Side-chain substitutions in a nanobody directed at a Clonostachys DUF5082 protein

The site on this DUF5082 domain-containing protein from Clonostachys posed a mixed chemical problem. Its largely helical surface placed aromatic and aliphatic side chains among charged and polar ones, so a binder had to cover nonpolar patches without leaving neighbouring polar groups unsatisfied. All structures and binding effects were computed from modelled interfaces, and none was measured.

Target sequence: MASITQLQYTEQRLAEEIQTTENTMAESVRRRKKLNEDFWPRYAQMGRHTDAAQQAKQQFQDDLHRMIEVEVLMKKRKTKLDAELANVRIQLDFLQ

Starting nanobody (VHH) sequence: EVQLVESGGGLVQAGGSLRLSCVASGIILFNAAIAWYRQPPGNERDWVATILLDIISYADSVKGRFTVSRDNAKNTLYLQMNSLEPEDTATYYCWDDNKKIWGQGTLVTVSS

Structure prediction before any mutation:
């Protein structure tokens, strides 16, 4: 059975990990939006039918998919951390 | 079987507003890269905006004046055009960049 001091330490660690996870997700979303905003004007200038444009679009889609995968993983991690933090806070409420 | 149909074009005075619609059939707009293009009289088609998922990118010439939105229930893409200028006069087309399909176009004329 964890002590109040151990639970308070765990609460702080989980809150910090949640914040780091949220920051990572937000940065990935910002970068993905920027990537999208920068790509389509460049693609338009290349001529959408050219081999160069098709290759650039494939690279863009690969980058986009990679960013989305990171965001999905971070969302799953945040969900687990939120549940752990809620449990620790419930235990602290009972002991305090 | 896949079809994009634009509507809402017309004559409007400079400074005015107009909303175009692009109704899709035979495809689901949600995951497609769908774009608005415009063709001024006697010129090539110019890119205006693209929506992919929920992220929209605009040509510099229309940023702040044009807004794209999508109604997934109606499978319809919209182009809200504000602060129209004579240089915006063109036939406006909807384009599916994945299927490589054009709509028939809708004419917008902006008078000075």
């Amino acid at each position: 059975m964890a002590s109040i001091t151990q639970l308070q330490y765990t609460e702080q660690r989980l809150a910090e990990e949640i914040q780091t996870t949220e920051n990572t997700m937000a940065e990935s979303v910002r970068r993905r939006k920027k990537l999208n905003e920068d790509f389509w004007p460049r693609y338009a200038q290349m001529g959408r039918h050219t081999d160069a444009a098709q290759q650039a679009k494939q690279q863009f889609q690969d980058d986009l998919h990679r960013m989305i995968e990171v965001e999905v993983l971070m969302k799953k991690r945040k969900t687990k951390l939120d549940a752990e933090l809620a449990n620790v806070r419930i235990q602290l409420d009972f002991l305090q | 079987e896949v079809q994009l149909v634009e509507s809402g074009g017309g004559l409007v005075q400079a400074g005015g507003s107009l909303r175009l619609s692009c109704v899709a059939s035979g495809i689901i707009l949600f995951n497609a890269a769908i774009a608005w293009y415009r063709q001024p009289p006697g010129n090539e088609r110019d890119w205006v905006a693209t929506i992919l998922l929920d992220i929209i990118s605009y040509a510099d010439s229309v940023k702040g004046r044009f807004t794209v939105s999508r109604d997934n229930a109606k499978n319809t893409l919209y182009l809200q055009m504000n602060s129209l200028e004579p240089e915006d006069t063109a036939t406006y087309y909807c384009w599916d960049d994945n299927k490589k399909i054009w709509g028939q176009g809708t004419l917008v004329t902006v008078s000075s």

Residues were numbered sequentially along each chain, not by an antibody scheme. In the starting model, binder Ala33, Trp47, Thr50 and Ser57 surrounded target Trp40, while CDR3 faced target Tyr43, Arg48 and Lys57.

1. Engineered into the starting design, Leu52Ser/Leu53Ile loosened predicted binding. In the binder's CDR2, Leu52 had rested against target Phe60 and Leu53 had grazed target Ile68. The variant could not be placed reliably on the target. Serine may have offered too little nonpolar surface for Phe60, but the two substitutions were not separated.

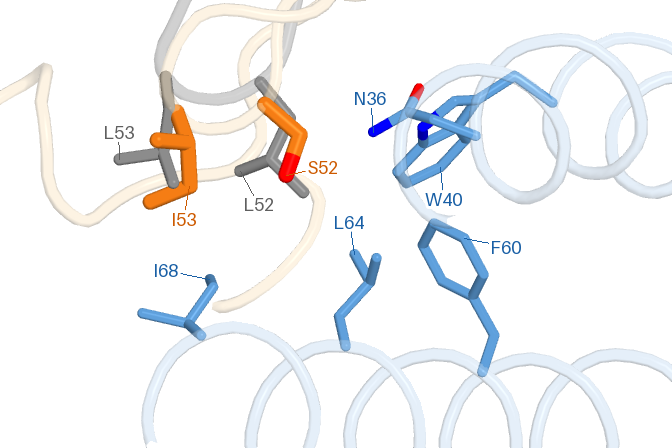
Leu52Ser/Leu53Ile near target Trp40, Phe60 and Ile68, with old side chains in gray, new ones in orange and target residues in blue. Dashes in these pictures mark polar contacts in a single prediction; some don't hold up in repeat predictions, and the text doesn't count them.

2. Relative to the best design so far, still the starting one, Leu52Phe/Asp97Ser was predicted to disfavor complex formation strongly. Binder Asp97, in CDR3, had hydrogen-bonded to target Tyr43 and engaged target Lys57 through both a salt bridge and a backbone hydrogen bond. Serine removed the charge, while phenylalanine enlarged the side chain facing target Phe60. No dependable binding geometry emerged, and either change could have been responsible.

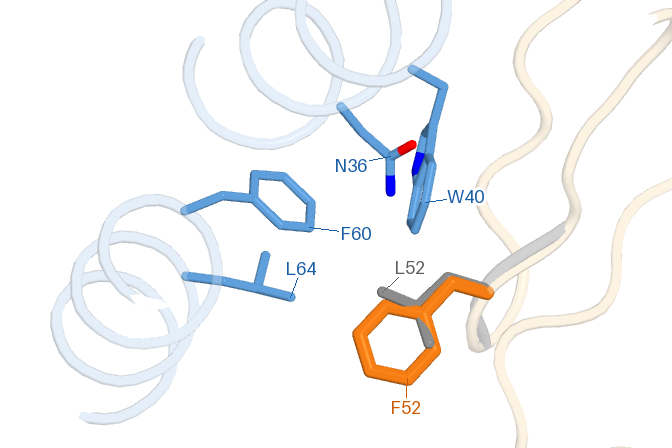
Leu52Phe, overlaid on the earlier design's pose, near target Trp40, Phe60 and Leu64.

3. As a result of Thr50Leu/Leu52Gln, much predicted affinity was lost. These CDR2 positions had contacted target Trp40 and Phe60, respectively, and the variant's orientation was uncertain. Leucine may have crowded Trp40, or the polar glutamine may have suited Phe60 poorly.

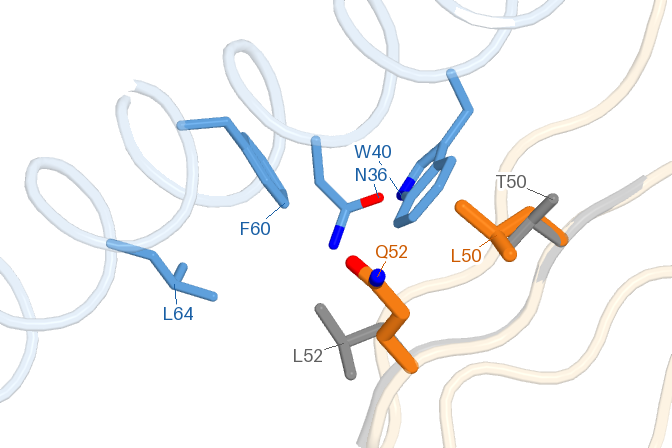
Thr50Leu/Leu52Gln, overlaid on the earlier design's pose, near target Trp40 and Phe60.

4. The computed effect of Asn98Lys was to reduce binding sharply. Asn98, in the binder's CDR3, had only brushed target Lys57 and Gln61, yet its replacement left no well-defined complex. Repulsion was a plausible cause, because binder Lys100 already lay near target Lys57 and the new lysine added further positive charge.

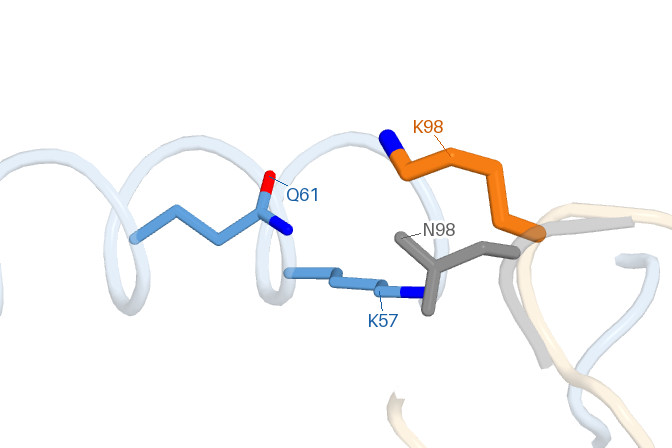
Asn98Lys, overlaid on the earlier design's pose, near target Lys57 and Gln61.

5. In silico, Ile56Leu/Ser57Thr lowered affinity for the target. In CDR2, Ile56 had made marginal contact with target Glu37, whereas Ser57 had hydrogen-bonded to the Glu37 backbone and lain against target Trp40. The variant had no reliable placement. Threonine retained a hydroxyl, but its extra methyl may have fitted poorly, and a contribution from Leu56 could not be excluded.

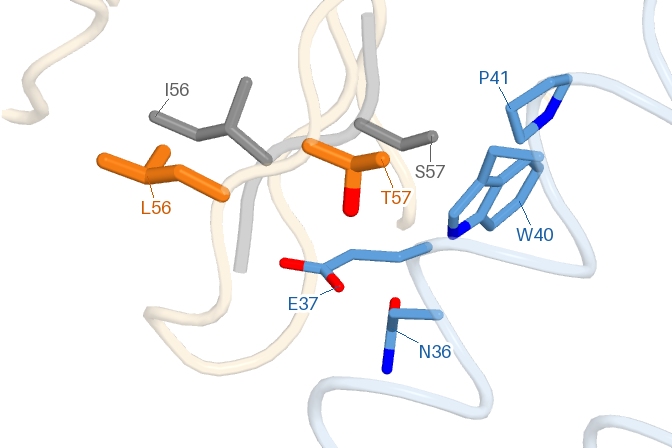
Ile56Leu/Ser57Thr near target Asn36, Glu37, Trp40 and Pro41.

6. Ser57Glu amounted to a large downgrade in predicted binding. It replaced the binder's small hydroxyl side chain with a long acidic one, and no convincing complex was obtained. Glutamate probably needed more room beside target Trp40 and could not reproduce serine's hydrogen bond to the target Glu37 backbone.

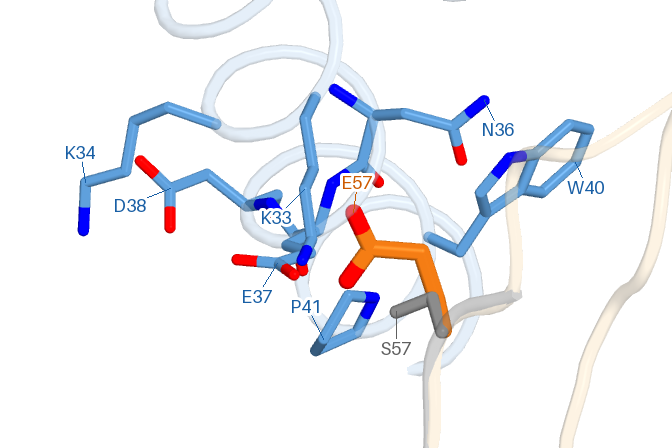
Ser57Glu, overlaid on the earlier design's pose, near target Glu37, Asp38 and Trp40.

7. Engineered into the best design so far, Asn98Asp tightened predicted binding. Where asparagine had only skimmed target Lys57 and Gln61, the similarly sized aspartate formed a salt bridge with Lys57. Together with the lysine result in trial 4, this suggested that charge governed the position. Asp98 was carried forward.

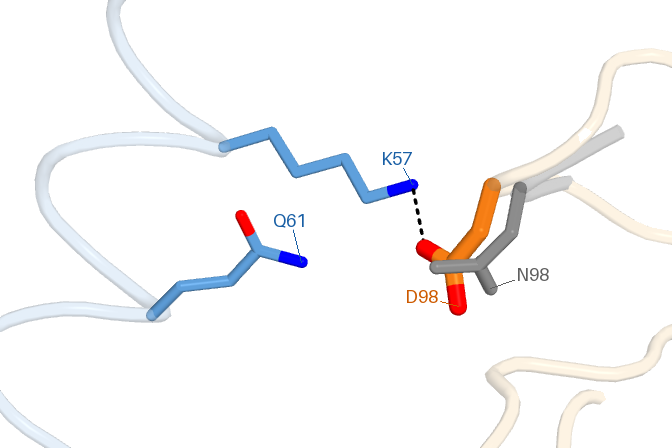
Asn98Asp near target Lys57 and Gln61.

8. Relative to the Asp98 design, Leu52Trp was predicted to favor complex formation. Leucine had packed only against target Phe60. Tryptophan kept that contact, extended to target Asn36, Trp40, Gln61, Leu64 and His65, and made a backbone hydrogen bond with Asn36. Its broad indole ring apparently covered a surface that leucine had left partly open. Trp52 was retained alongside Asp98.

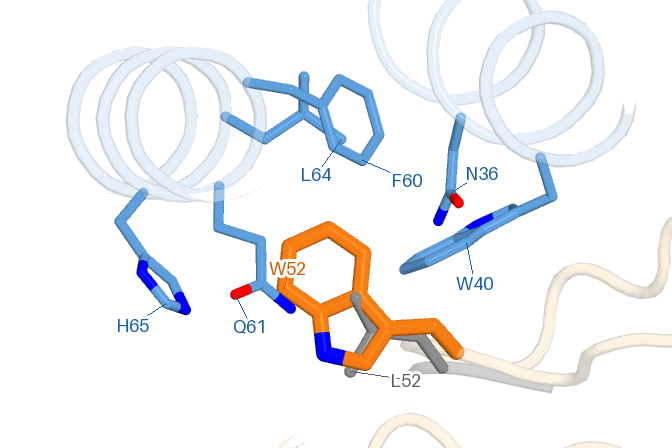
Leu52Trp near target Asn36, Trp40, Phe60, Gln61, Leu64 and His65.

9. As a result of Thr50Ile, predicted affinity fell steeply from that of the best design so far. Isoleucine still touched target Trp40, as threonine had, but binder Ala33 in CDR1 lost its contact with that residue. The bulkier side chain may have disturbed the fit around the ring, a reading also consistent with the Leu50 variant in trial 3.

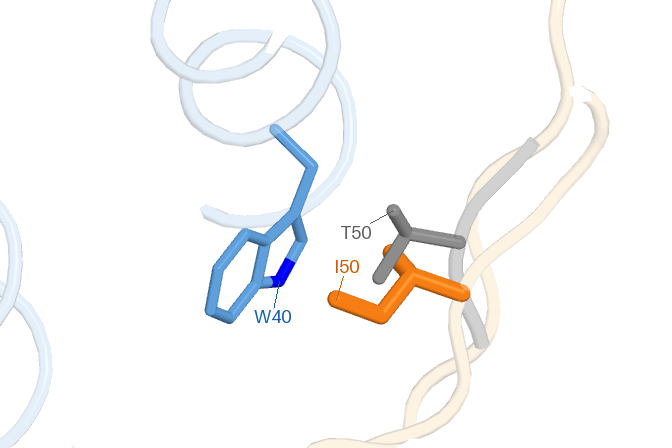
Thr50Ile beside target Trp40.

10. The computed effect of Trp52Phe/Ser57Val was to reduce binding greatly. Of tryptophan's target partners, phenylalanine kept only Trp40 and Leu64. Valine lay against target Asn36, Glu37, Trp40 and Pro41 but lacked serine's hydrogen bond to the Glu37 backbone. A new salt bridge between binder Asp54 and target Arg32 evidently did not compensate, although the loss could not be apportioned between the substitutions.

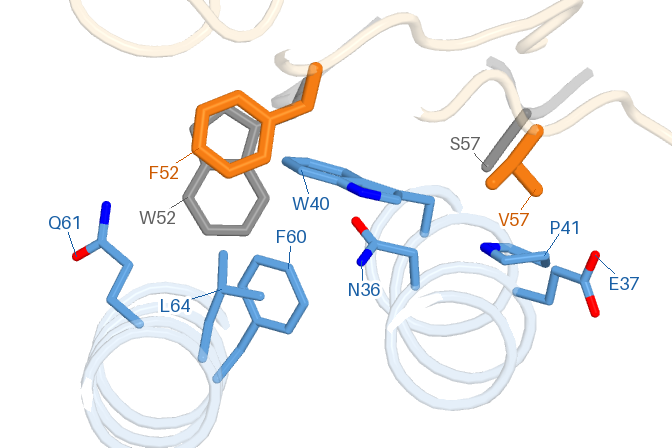
Trp52Phe/Ser57Val near target Glu37, Trp40, Phe60 and Leu64.

11. In silico, Ile55Met/Asp97Ser left affinity essentially unaltered. In CDR2, methionine kept isoleucine's contacts with target Lys33 and Asn36, gave up Glu37, and reached Arg32 and Leu64. Ser97 still touched target Lys57 but lost aspartate's hydrogen bonds and salt bridge. Elsewhere, binder Asp54 and Lys63 formed salt bridges with target Arg32 and Glu37, respectively, and binder Lys100 no longer lay close to target Lys57. Gains and losses may have cancelled, and neither substitution was kept.

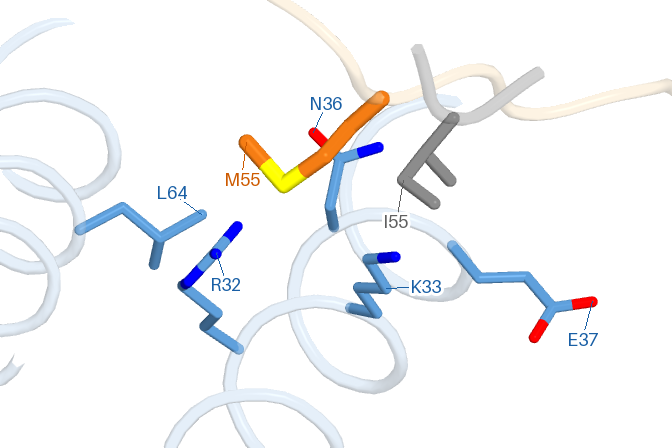
Ile55Met near target Arg32, Lys33, Asn36, Glu37 and Leu64.

12. Leu53Gly represented a major downgrade in predicted binding. Binder Leu53 had made only glancing contact with target Asn36 and Ile68, but without its side chain the complex was poorly defined. Such light contacts did not explain the size of the effect. The leucine may instead have supported the conformation of CDR2.

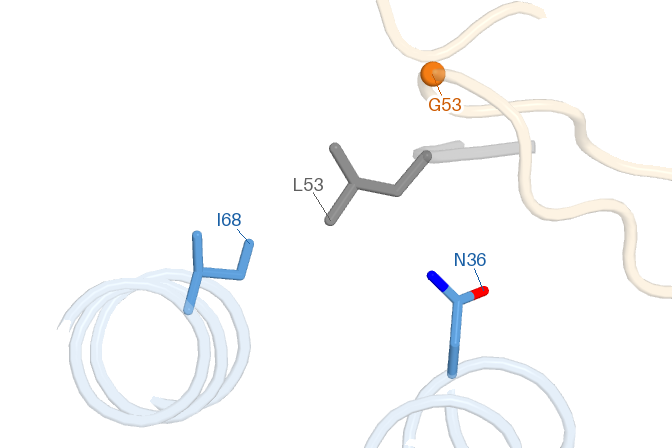
Leu53Gly near target Asn36 and Ile68.

13. Engineered into the best design so far, Leu53Val loosened predicted binding considerably. The shorter, beta-branched valine made no consistent contact with the target, losing even leucine's slight reach to Asn36 and Ile68. Alongside the glycine variant and the isoleucine-containing pair in trial 1, this suggested that leucine's shape mattered more than hydrophobicity alone.

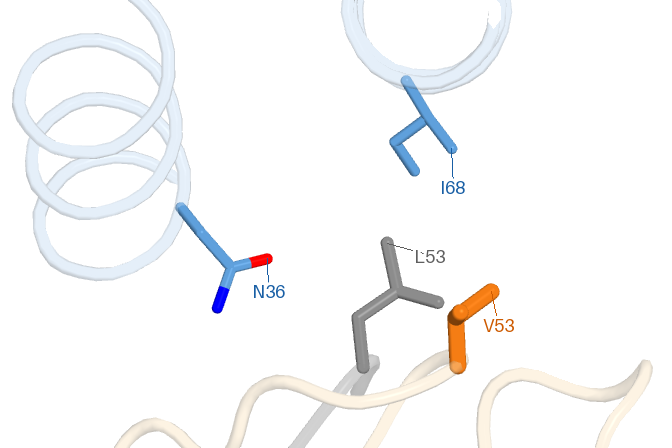
Leu53Val near target Asn36 and Ile68.

14. Relative to the best design so far, Ser57Arg was predicted to disfavor complex formation heavily. Arginine might in principle have paired with the side chain of target Glu37, but no reliable arrangement was found. Serine had bonded to that residue's backbone, close against target Trp40, where a long side chain probably could not fit whatever its charge.

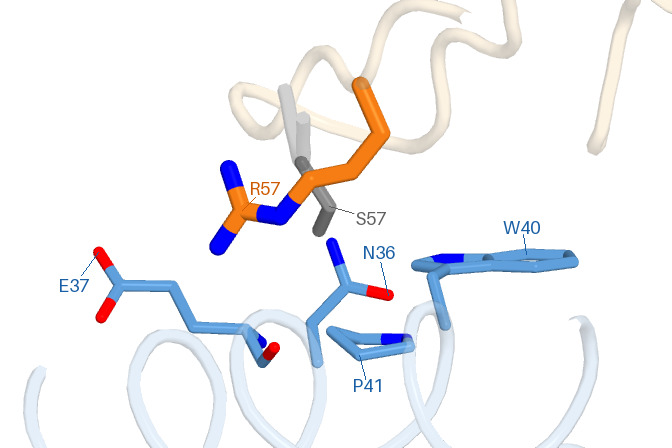
Ser57Arg near target Asn36, Glu37, Trp40 and Pro41.

15. As a result of Ser57Asp, predicted affinity dropped markedly, and the binder's placement was again uncertain. Although short, aspartate was still larger than serine and lacked its hydroxyl. Every variant altered at this position had fared worse, consistent with a need for both small size and a hydrogen bond to the target Glu37 backbone.

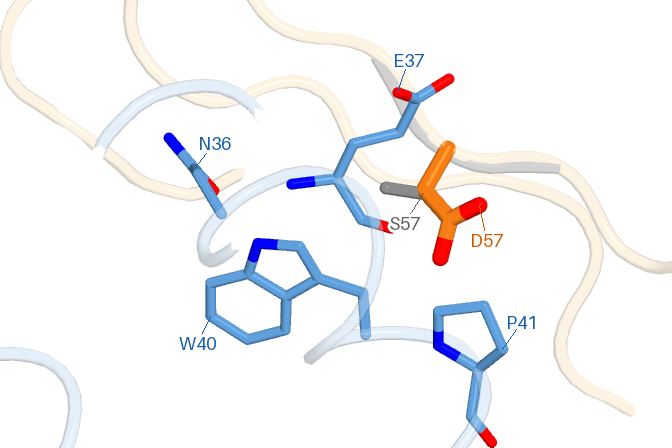
Ser57Asp, overlaid on the earlier design's pose, near target Glu37 and Trp40.

16. The computed effect of Asn31Lys/Ile55Met was to improve binding over the best design so far. Binder position 31, in CDR1, made no persistent target contact as either residue. The flexible methionine again exchanged target Glu37 for Arg32 and Leu64 while keeping Lys33 and Asn36, and binder Asp54 gained a salt bridge with Arg32. Comparison with trial 11 suggested a benefit from Met55 that Asp97Ser had offset, but methionine was never tested alone and an indirect effect of Lys31 remained possible. Both substitutions were kept.

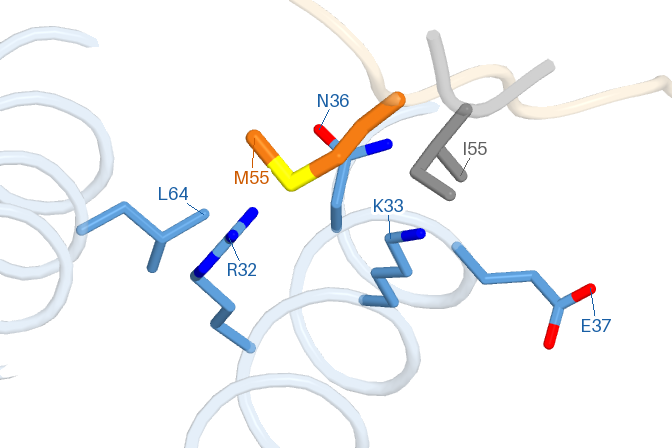
Ile55Met near target Arg32, Lys33, Asn36, Glu37 and Leu64.

The best design overall carried Asn31Lys/Leu52Trp/Ile55Met/Asn98Asp. Its interface was modelled with confidence, and its predicted binding was far better than that of the starting nanobody.

Final sequence: EVQLVESGGGLVQAGGSLRLSCVASGIILFKAAIAWYRQPPGNERDWVATIWLDMISYADSVKGRFTVSRDNAKNTLYLQMNSLEPEDTATYYCWDDDKKIWGQGTLVTVSS

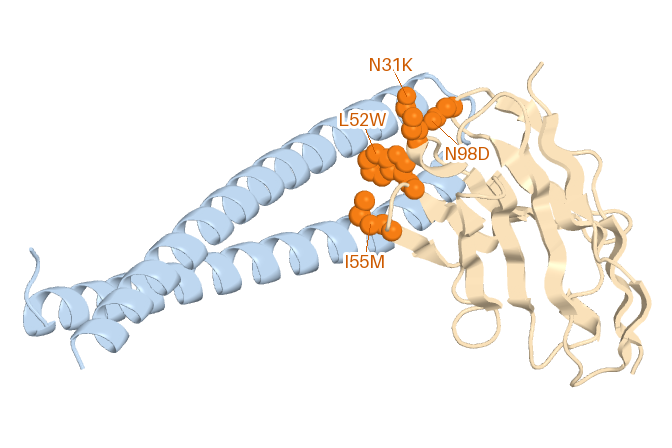
The whole final complex, with the target in pale blue, the binder in pale orange and the side chains that differ from the start as orange spheres.

The predictions favored a close fit around target Trp40, supplied by binder Ala33, Trp47, Thr50 and Ser57. They also favored a broad aromatic at binder position 52, where tryptophan spanned target Trp40, Phe60, Gln61, Leu64 and His65, and acidic side chains at binder positions 97 and 98 facing target Lys57, with direct evidence for Asp98. Met55 and Asp54 appeared to suit the surface around target Arg32, although their contributions were not isolated. Binder Trp95 and Trp102 covered target Arg48 but were never varied. The predictions argued against added bulk at binder position 50, any larger or charged replacement for Ser57, shortening Leu53, and positive charge at position 98.